# Design review: a 63-residue minibinder against UPF0201 protein ENI50_01985

The target is UPF0201 protein ENI50_01985, from a euryarchaeote; the chain modelled here may be one domain of it.

Target sequence: MFSMRVKTRVYPTESEEKVKRALKNIFDIEFKMENDYIIGESEKIENLDILKEKLKNQAIRDSARSIFLKNLVEKKLKFNLNKQAAFVGVVNFLEESKLGVIEVEIESDNVMKIVDLIAPSTLQNEHF

The binder is a small helical protein of 63 residues.

Starting binder sequence: MSEEDEKFLAEVLEILRERGQSEEVQQIVVSMYKSGKLSKNAIRVMAEKVSHEDLKEGWEIFN

In silico complex, binder last:
Amino acid sequence: MFSMRVKTRVYPTESEEKVKRALKNIFDIEFKMENDYIIGESEKIENLDILKEKLKNQAIRDSARSIFLKNLVEKKLKFNLNKQAAFVGVVNFLEESKLGVIEVEIESDNVMKIVDLIAPSTLQNEHF
Amino acid sequence: MSEEDEKFLAEVLEILRERGQSEEVQQIVVSMYKSGKLSKNAIRVMAEKVSHEDLKEGWEIFN
């Protein structure tokens, strides 16, 4: 079982279409407006591929891994992204929920495997 | 502005100049950093990889 939900609030000064672009830069899934929020959901693990590639290319996999490990509770992983950064295709984690964030929630029967998939450790011990 | 901020911005501006980015783009990236809304990593990646047009549009939408 794998599911993900991506959600952000659209403020009166922002455009729905431009906020959707920010989200689609990181998660290539369908998004819909519900009340003041844009929400996208997926059960396909491959919809994490863009995030994975950006963590690698921005050289923040170890940072991201640390954040993910702090935010695991049972079968859920929650984290927040900067909407302004996402608009230009850049991943920028926020440690606390605040106004103007992209909220991401991932649920899986093996959530640690998801962390290992998207943010594998770049620090390695050789096996003995 | 702190000495560490000045050093960081000097590094970022050098990246932008090496990419041939205009003075306008350089000032936009400085303004993004000074806004306090973006991490140093995000600013550096923007300087390294994001196009002139996307930097301008993003700044105008969110500032």

Structures and outcomes alike come from computation, not measurement: they are plausible, but no experiment has checked them. Whether any of these designs really binds is unknown.

The site on the target mixes two characters. A85, F87, V88 and V90 offer nonpolar surface, while K18, R21 and K83 bring positive charge, with polar Q58, N82, Q84 and N92 among them. The starting binder met this surface with the loop before its third helix, that helix, and its C-terminal helix and tail. Binder L38 sat against target A85, and the backbones of binder K37 and S39 hydrogen-bonded to target N82 and N92. From helix 3, V45 touched Q58 and V90, and M46 touched A85 and V88, with V50 just beyond, against V88. In helix 4, E57 formed a salt bridge with R21, and I61 and F62 both reached F87.

Each design below was built on the best design so far, and was compared with it.

## 1. L38S + G58S + I61T

With L38S + G58S + I61T introduced together, the complex was predicted to form less readily than with the starting design, which therefore stayed the best so far. In the loop, L38 had rested on target A85; S38 gave that up for a hydrogen bond to N82. In helix 4, G58 had made only marginal contact with F87, whereas S58 touched it properly and hydrogen-bonded to the backbone of Q84. I61 had lain against K18 and F87, and T61 kept only K18. One possible reason is the loss of nonpolar surface opposite A85, which the new hydrogen bonds may not have repaid. The three substitutions were not separated, so none can be blamed alone.

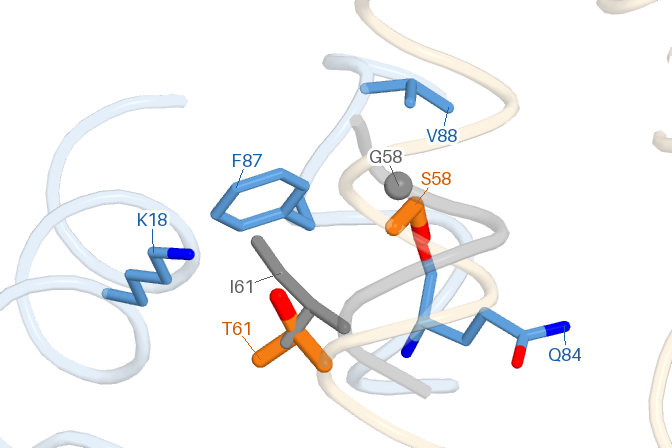
Close-up of G58S and I61T with target residues K18, Q84, F87 and V88; the old side chains are gray, the new ones orange and the target's residues blue. Each close-up shows one of several predicted models, with close polar atoms joined by dashes; the text counts only contacts that most of the models share.

## 2. V50R

Relative to the best design so far, still the starting one, binding was predicted to deteriorate greatly with V50R, and the substitution was dropped. V50 sits in the loop after helix 3, where its compact nonpolar side chain lay against target V88. With R50 the model could no longer place the binder on the target with any confidence, so there are no new contacts to read. The likely problem is that arginine is long and charged, and V88 offers it neither an opposite charge nor a polar partner.

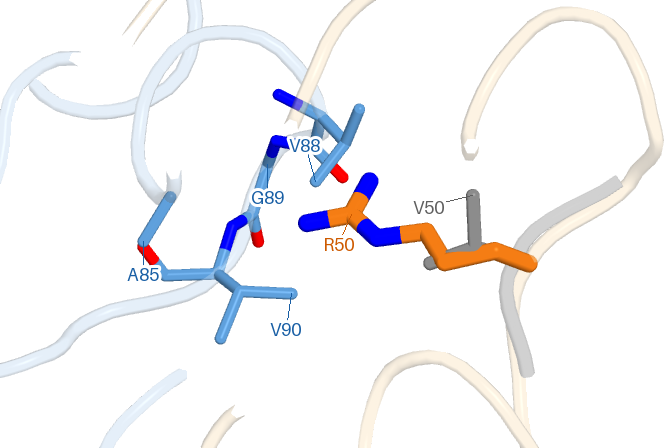
Close-up of V50R, laid onto the earlier design's pose, with target residues A85, V88, G89 and V90.

## 3. V45M

The predicted effect of V45M was strongly unfavorable for binding, and V45 was kept. This residue is in helix 3, and in the starting design it touched both Q58 and V90 of the target. The model found no reliable placement for the M45 binder. Valine and methionine are both nonpolar, so the likelier culprit is size: the longer side chain may not fit where valine did.

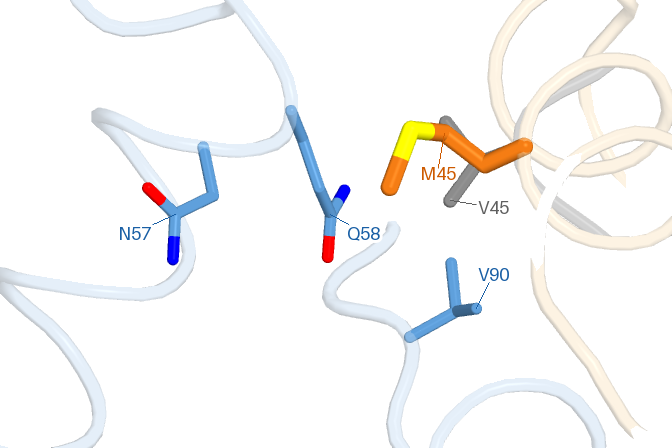
Close-up of V45M with target residues N57, Q58 and V90.

## 4. A47S + G58M

The binder bearing A47S + G58M was predicted to engage the target more tightly than the best design so far, and both substitutions were carried forward. Residue 47, in helix 3, had no steady contact with the target as alanine and gained none as serine. Residue 58, in helix 4, changed much more: glycine had only grazed F87, while M58 lay against Q84, F87 and V88. Elsewhere, binder N41 came to touch I60, and M46 reached V90. A plausible reason is that methionine supplied nonpolar surface where glycine had no side chain to offer. The two substitutions were made together, though, so the credit cannot be assigned with certainty.

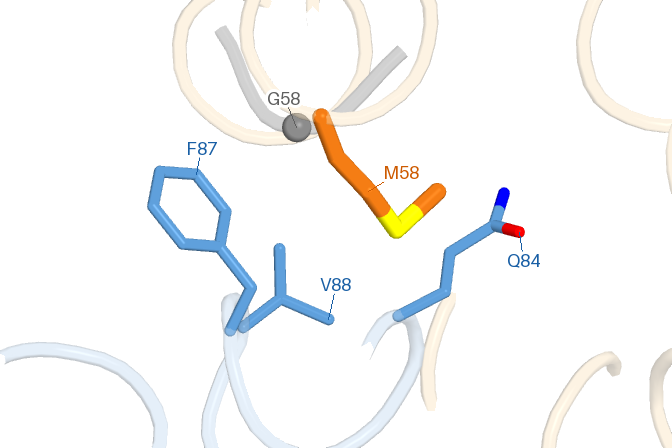
Close-up of G58M with target residues Q84, F87 and V88.

## 5. D54F

If the binder underwent D54F, its complex with the target was predicted to form far less readily, so D54 stayed. This residue is at the start of helix 4, where the aspartate made only slight contact with target V88. With F54 the model gave no dependable pose. Phenylalanine is much bulkier than aspartate and carries no charge; the added bulk may have been more than this edge of the interface could take.

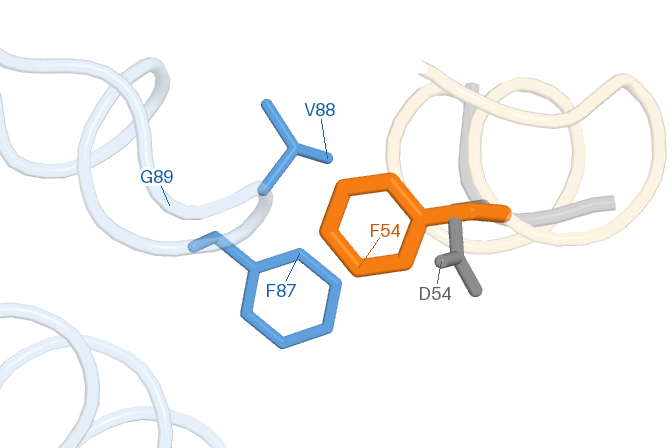
Close-up of D54F, laid onto the earlier design's pose, with target residues F87, V88 and G89.

## 6. L38F

Relative to the best design so far, binding was predicted to improve with L38F, which was carried forward alongside A47S and G58M. L38 had rested on target A85. The larger F38 lay instead against N82 and Q84. In the tail, F62 now touched E14, and N63 formed a hydrogen bond to Q84. This was a single substitution, so the predicted gain belongs to it. The broader, flat aromatic ring probably covers more of the surface here than leucine could.

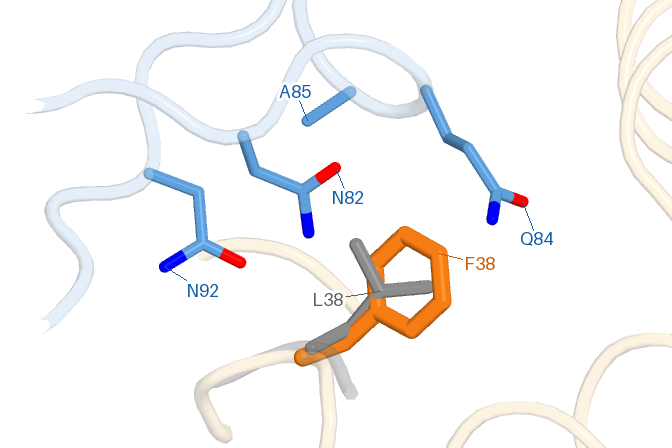
Close-up of L38F with target residues N82, Q84, A85 and N92.

## 7. F62L

The predicted effect of F62L was unfavorable for binding, and F62 was retained. F62 lies in the C-terminal tail, where it touched E14, K83, Q84 and F87 of the target. L62 held on to Q84 alone. The hydrogen bond from N63 to Q84 also disappeared, while K37, through its backbone, and S39 each gained one to N92. Leucine is nonpolar too, but smaller and not aromatic, so the likely cost was the contact area that the phenylalanine ring had provided.

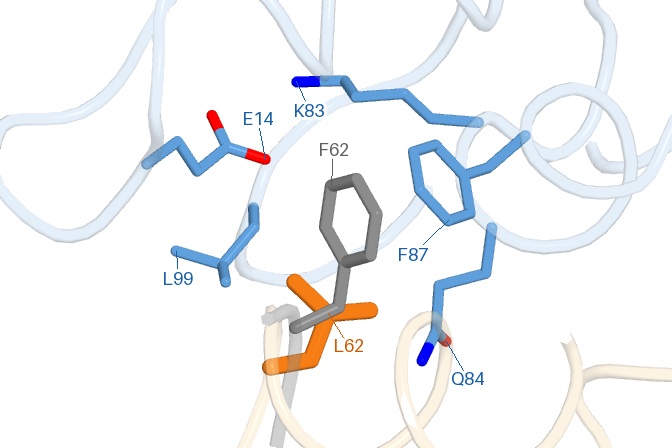
Close-up of F62L with target residues E14, K83, Q84, F87 and L99.

## 8. F38Y

The binder bearing F38Y was predicted to engage the target less tightly than the best design so far, so F38 remained. Y38 still lay against N82 and Q84 and even added a hydrogen bond to Q84, but the one from N63 to the same target residue was lost. Tyrosine differs from phenylalanine only by a hydroxyl group. Burying that polar group may have cost more than its new hydrogen bond returned.

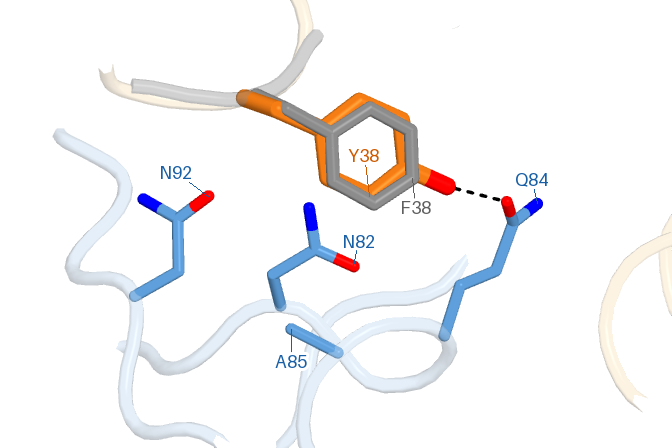
Close-up of F38Y with target residues N82, Q84, A85 and N92.

## 9. K37H + D54N + I61L

With K37H + D54N + I61L, the complex was predicted to form about as readily as before, and the three substitutions were not kept. H37 preserved the backbone hydrogen bond to N82, as expected of a bond that does not use the side chain. D54 had by now formed a salt bridge with target R21; N54, which has no charge, lost it and made only slight contact with V88. L61 touched K18 and F87 just as I61 had. The net result suggests that none of these side chains was critical, although opposing effects could have canceled out.

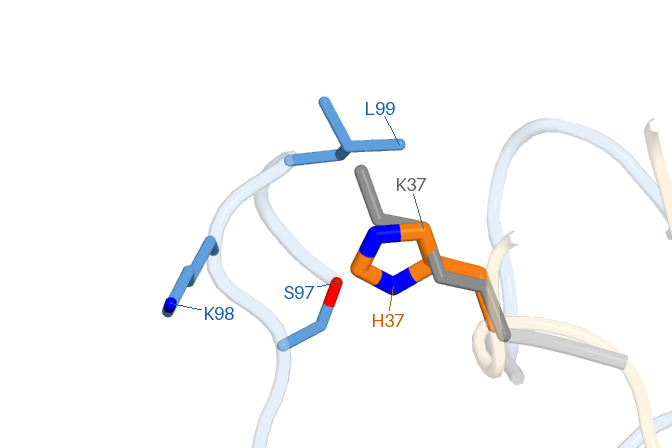
Close-up of K37H with target residues S97, K98 and L99.

## 10. Q21M

Relative to the best design so far, binding was predicted to improve with Q21M, and M21 was carried forward. Residue 21 is in a loop away from the interface, with no steady target contact either before or after. The contacts therefore do not explain the result. An indirect effect through the binder's own fold is possible, but nothing here shows it.

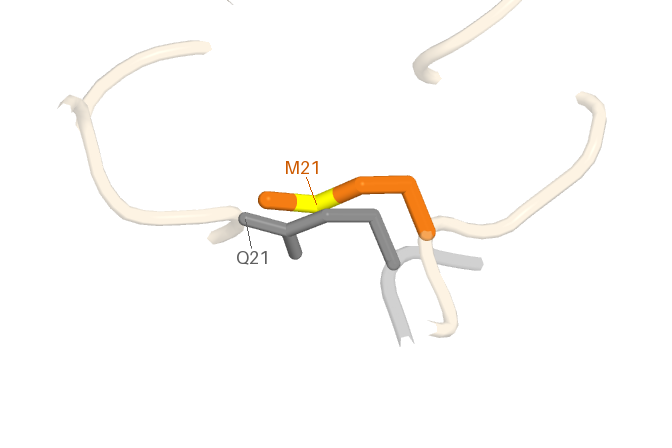
Close-up of Q21M, which has no target residue close enough to be drawn.

## 11. F38L + M46V

The predicted effect of F38L + M46V was strongly unfavorable for binding, and neither substitution was kept. F38 had been touching N82, Q84 and A85; L38 kept only A85. In helix 3, M46 had lain against A85, V88 and V90, while the shorter V46 made only faint contact with the two valines. Binder N41 also lost a hydrogen bond to Q58. Both substitutions removed nonpolar bulk from the middle of the interface, which is the likely reason, but how the loss divides between them is not known.

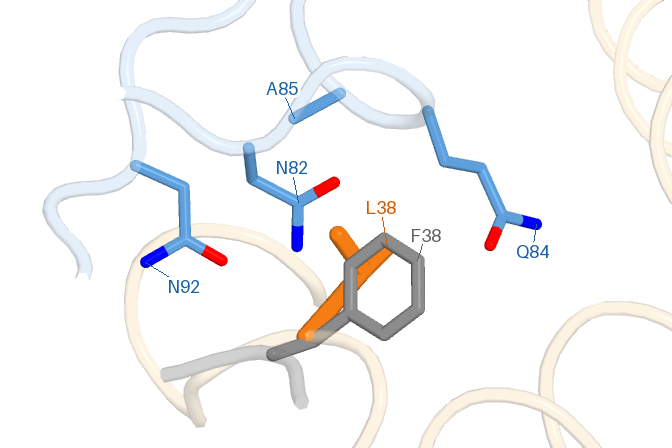
Close-up of F38L with target residues N82, Q84, A85 and N92.

## 12. K37Y + E57Y + N63Y

The binder bearing K37Y + E57Y + N63Y was predicted to engage the target far less tightly than the best design so far, which stayed unchanged. Y37 kept the backbone hydrogen bond to N82 and spread over N82, Q84, L94, S97 and L99, with a further hydrogen bond to the backbone of G100. In helix 4, E57 had formed salt bridges with K18 and R21; Y57 had only a hydrogen bond and contact with K18, plus contact with F87. N63 had hydrogen-bonded to Q84, and Y63 had no steady contact. F62 also let go of K83 and F87. The loss of a negative charge facing two positive residues is a likely contributor, but this design cannot separate the three substitutions.

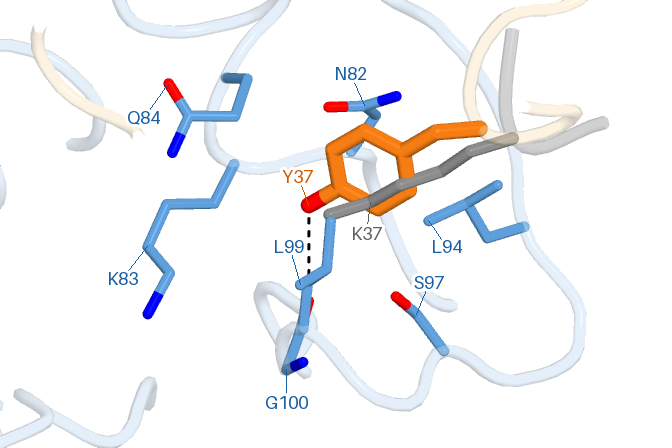
Close-up of K37Y with target residues N82, K83, Q84, L94, S97, L99 and G100.

## 13. K37Y

With K37Y alone, the complex was predicted to form about as readily as before, and K37 was kept. The tyrosine again touched N82, Q84 and L94, along with K98, and hydrogen-bonded to the backbones of L99 and G100. The backbone bond to N82 persisted, while the salt bridge between D54 and R21 was lost. The extra contacts brought no predicted benefit. The result also suggests that the large loss in the previous design came from E57Y, N63Y or the combination, not from K37Y by itself.

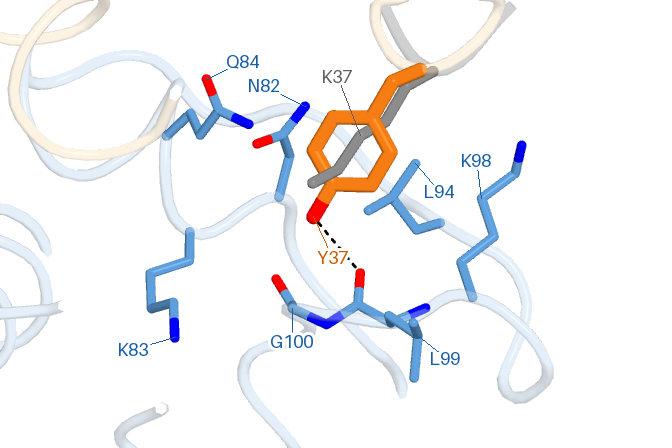
Close-up of K37Y as a single substitution with target residues N82, K83, Q84, L94, K98, L99 and G100.

## 14. K37G

Relative to the best design so far, binding was predicted to be essentially unchanged with K37G, and K37 was kept again. Glycine has no side chain, so the contact with L94 vanished, yet the backbone hydrogen bond to N82 remained. That bond is probably what matters most at this position.

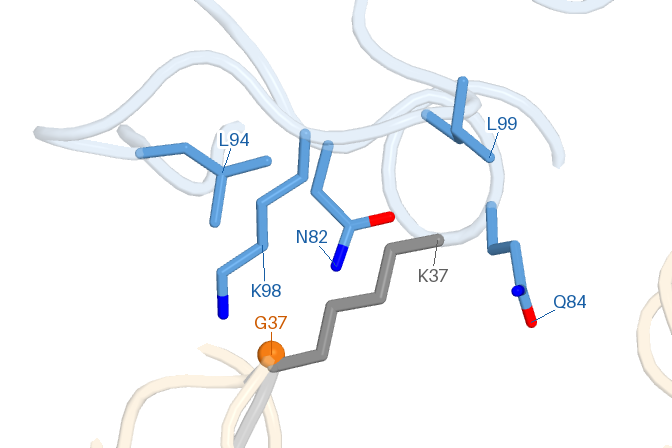
Close-up of K37G with target residues N82, Q84, L94, K98 and L99.

## 15. Y33F + S39T + I61S

The predicted effect of Y33F + S39T + I61S was favorable for binding, and all three were carried forward. Residue 33, in helix 2, had no steady target contact in either form. T39 kept the backbone hydrogen bond to N92 that S39 had made. I61 had touched K18 and F87; S61 gave up F87 but hydrogen-bonded to K18. Nearby, F62 now reached K18 and N63 hydrogen-bonded to T13, though the D54 salt bridge with R21 was lost. A small polar side chain may suit the neighborhood of a lysine, but the gain cannot be assigned to any one of the three.

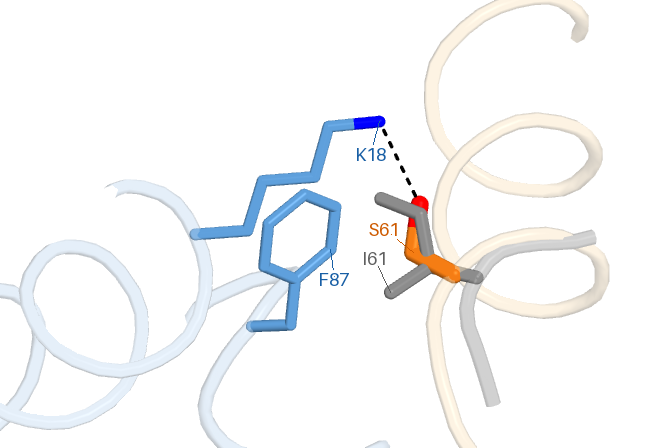
Close-up of I61S with target residues K18 and F87.

## 16. F62H

The binder bearing F62H was predicted to engage the target less tightly than the best design so far, and F62 stayed. F62 had been in contact with E14, K18, V19, K83, Q84 and F87. H62 formed a hydrogen bond to E14 but otherwise touched only Q84, and N63 lost its bond to T13. Histidine is aromatic, but smaller and more polar, so it probably could not replace the nonpolar contact.

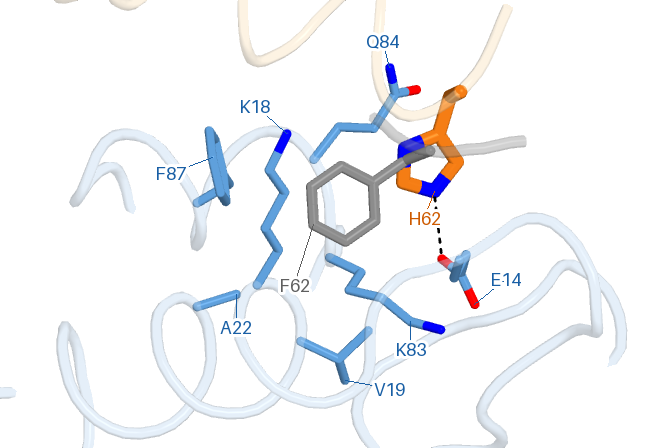
Close-up of F62H with target residues E14, K18, V19, A22, K83, Q84 and F87.

## The best design overall

The best design overall was the one that came out of Y33F + S39T + I61S. It carries Q21M, Y33F, L38F, S39T, A47S, G58M and I61S, and its predicted binding was far better than that of the starting design.

Final binder sequence: MSEEDEKFLAEVLEILRERGMSEEVQQIVVSMFKSGKFTKNAIRVMSEKVSHEDLKEMWESFN

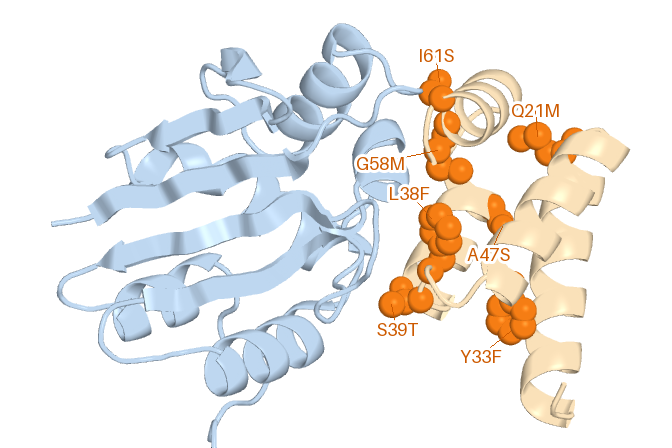
The whole final complex, with the target in pale blue, the binder in pale orange, and the side chains that differ from the start as orange spheres.

## What this target wants from a binder

The predictions favor large nonpolar side chains over the surface around Q84, A85, F87 and V88. Phenylalanine at binder position 38 has the clearest support: it did better than leucine, and adding a hydroxyl to it hurt. Phenylalanine at 62 is similarly favored, since both leucine and histidine were worse. Methionine at 58 and at 46 fits the same picture, with less certainty, because each was tested only alongside another substitution.

Where the binder sits close, size and charge need care. The predictions favor keeping valine at 45, facing Q58, and at 50, facing V88; methionine at the first and arginine at the second were both badly tolerated. At 54, phenylalanine is best avoided, while asparagine did no net harm in a combined design.

Facing K18 and R21, an acidic residue at 57 looks valuable, though its replacement was tested only in a group. Position 61 is more forgiving: leucine was tolerated and serine appeared in an improved design, but threonine appeared in a weaker one, always with other changes.

At 37 and 39, backbone hydrogen bonds to N82 and N92 do the steady work. Position 37 accepted tyrosine or glycine with little change, so it is a poor place to look for gains. Finally, Q21M improved the prediction without touching the target, a reminder that contacts alone do not account for every result.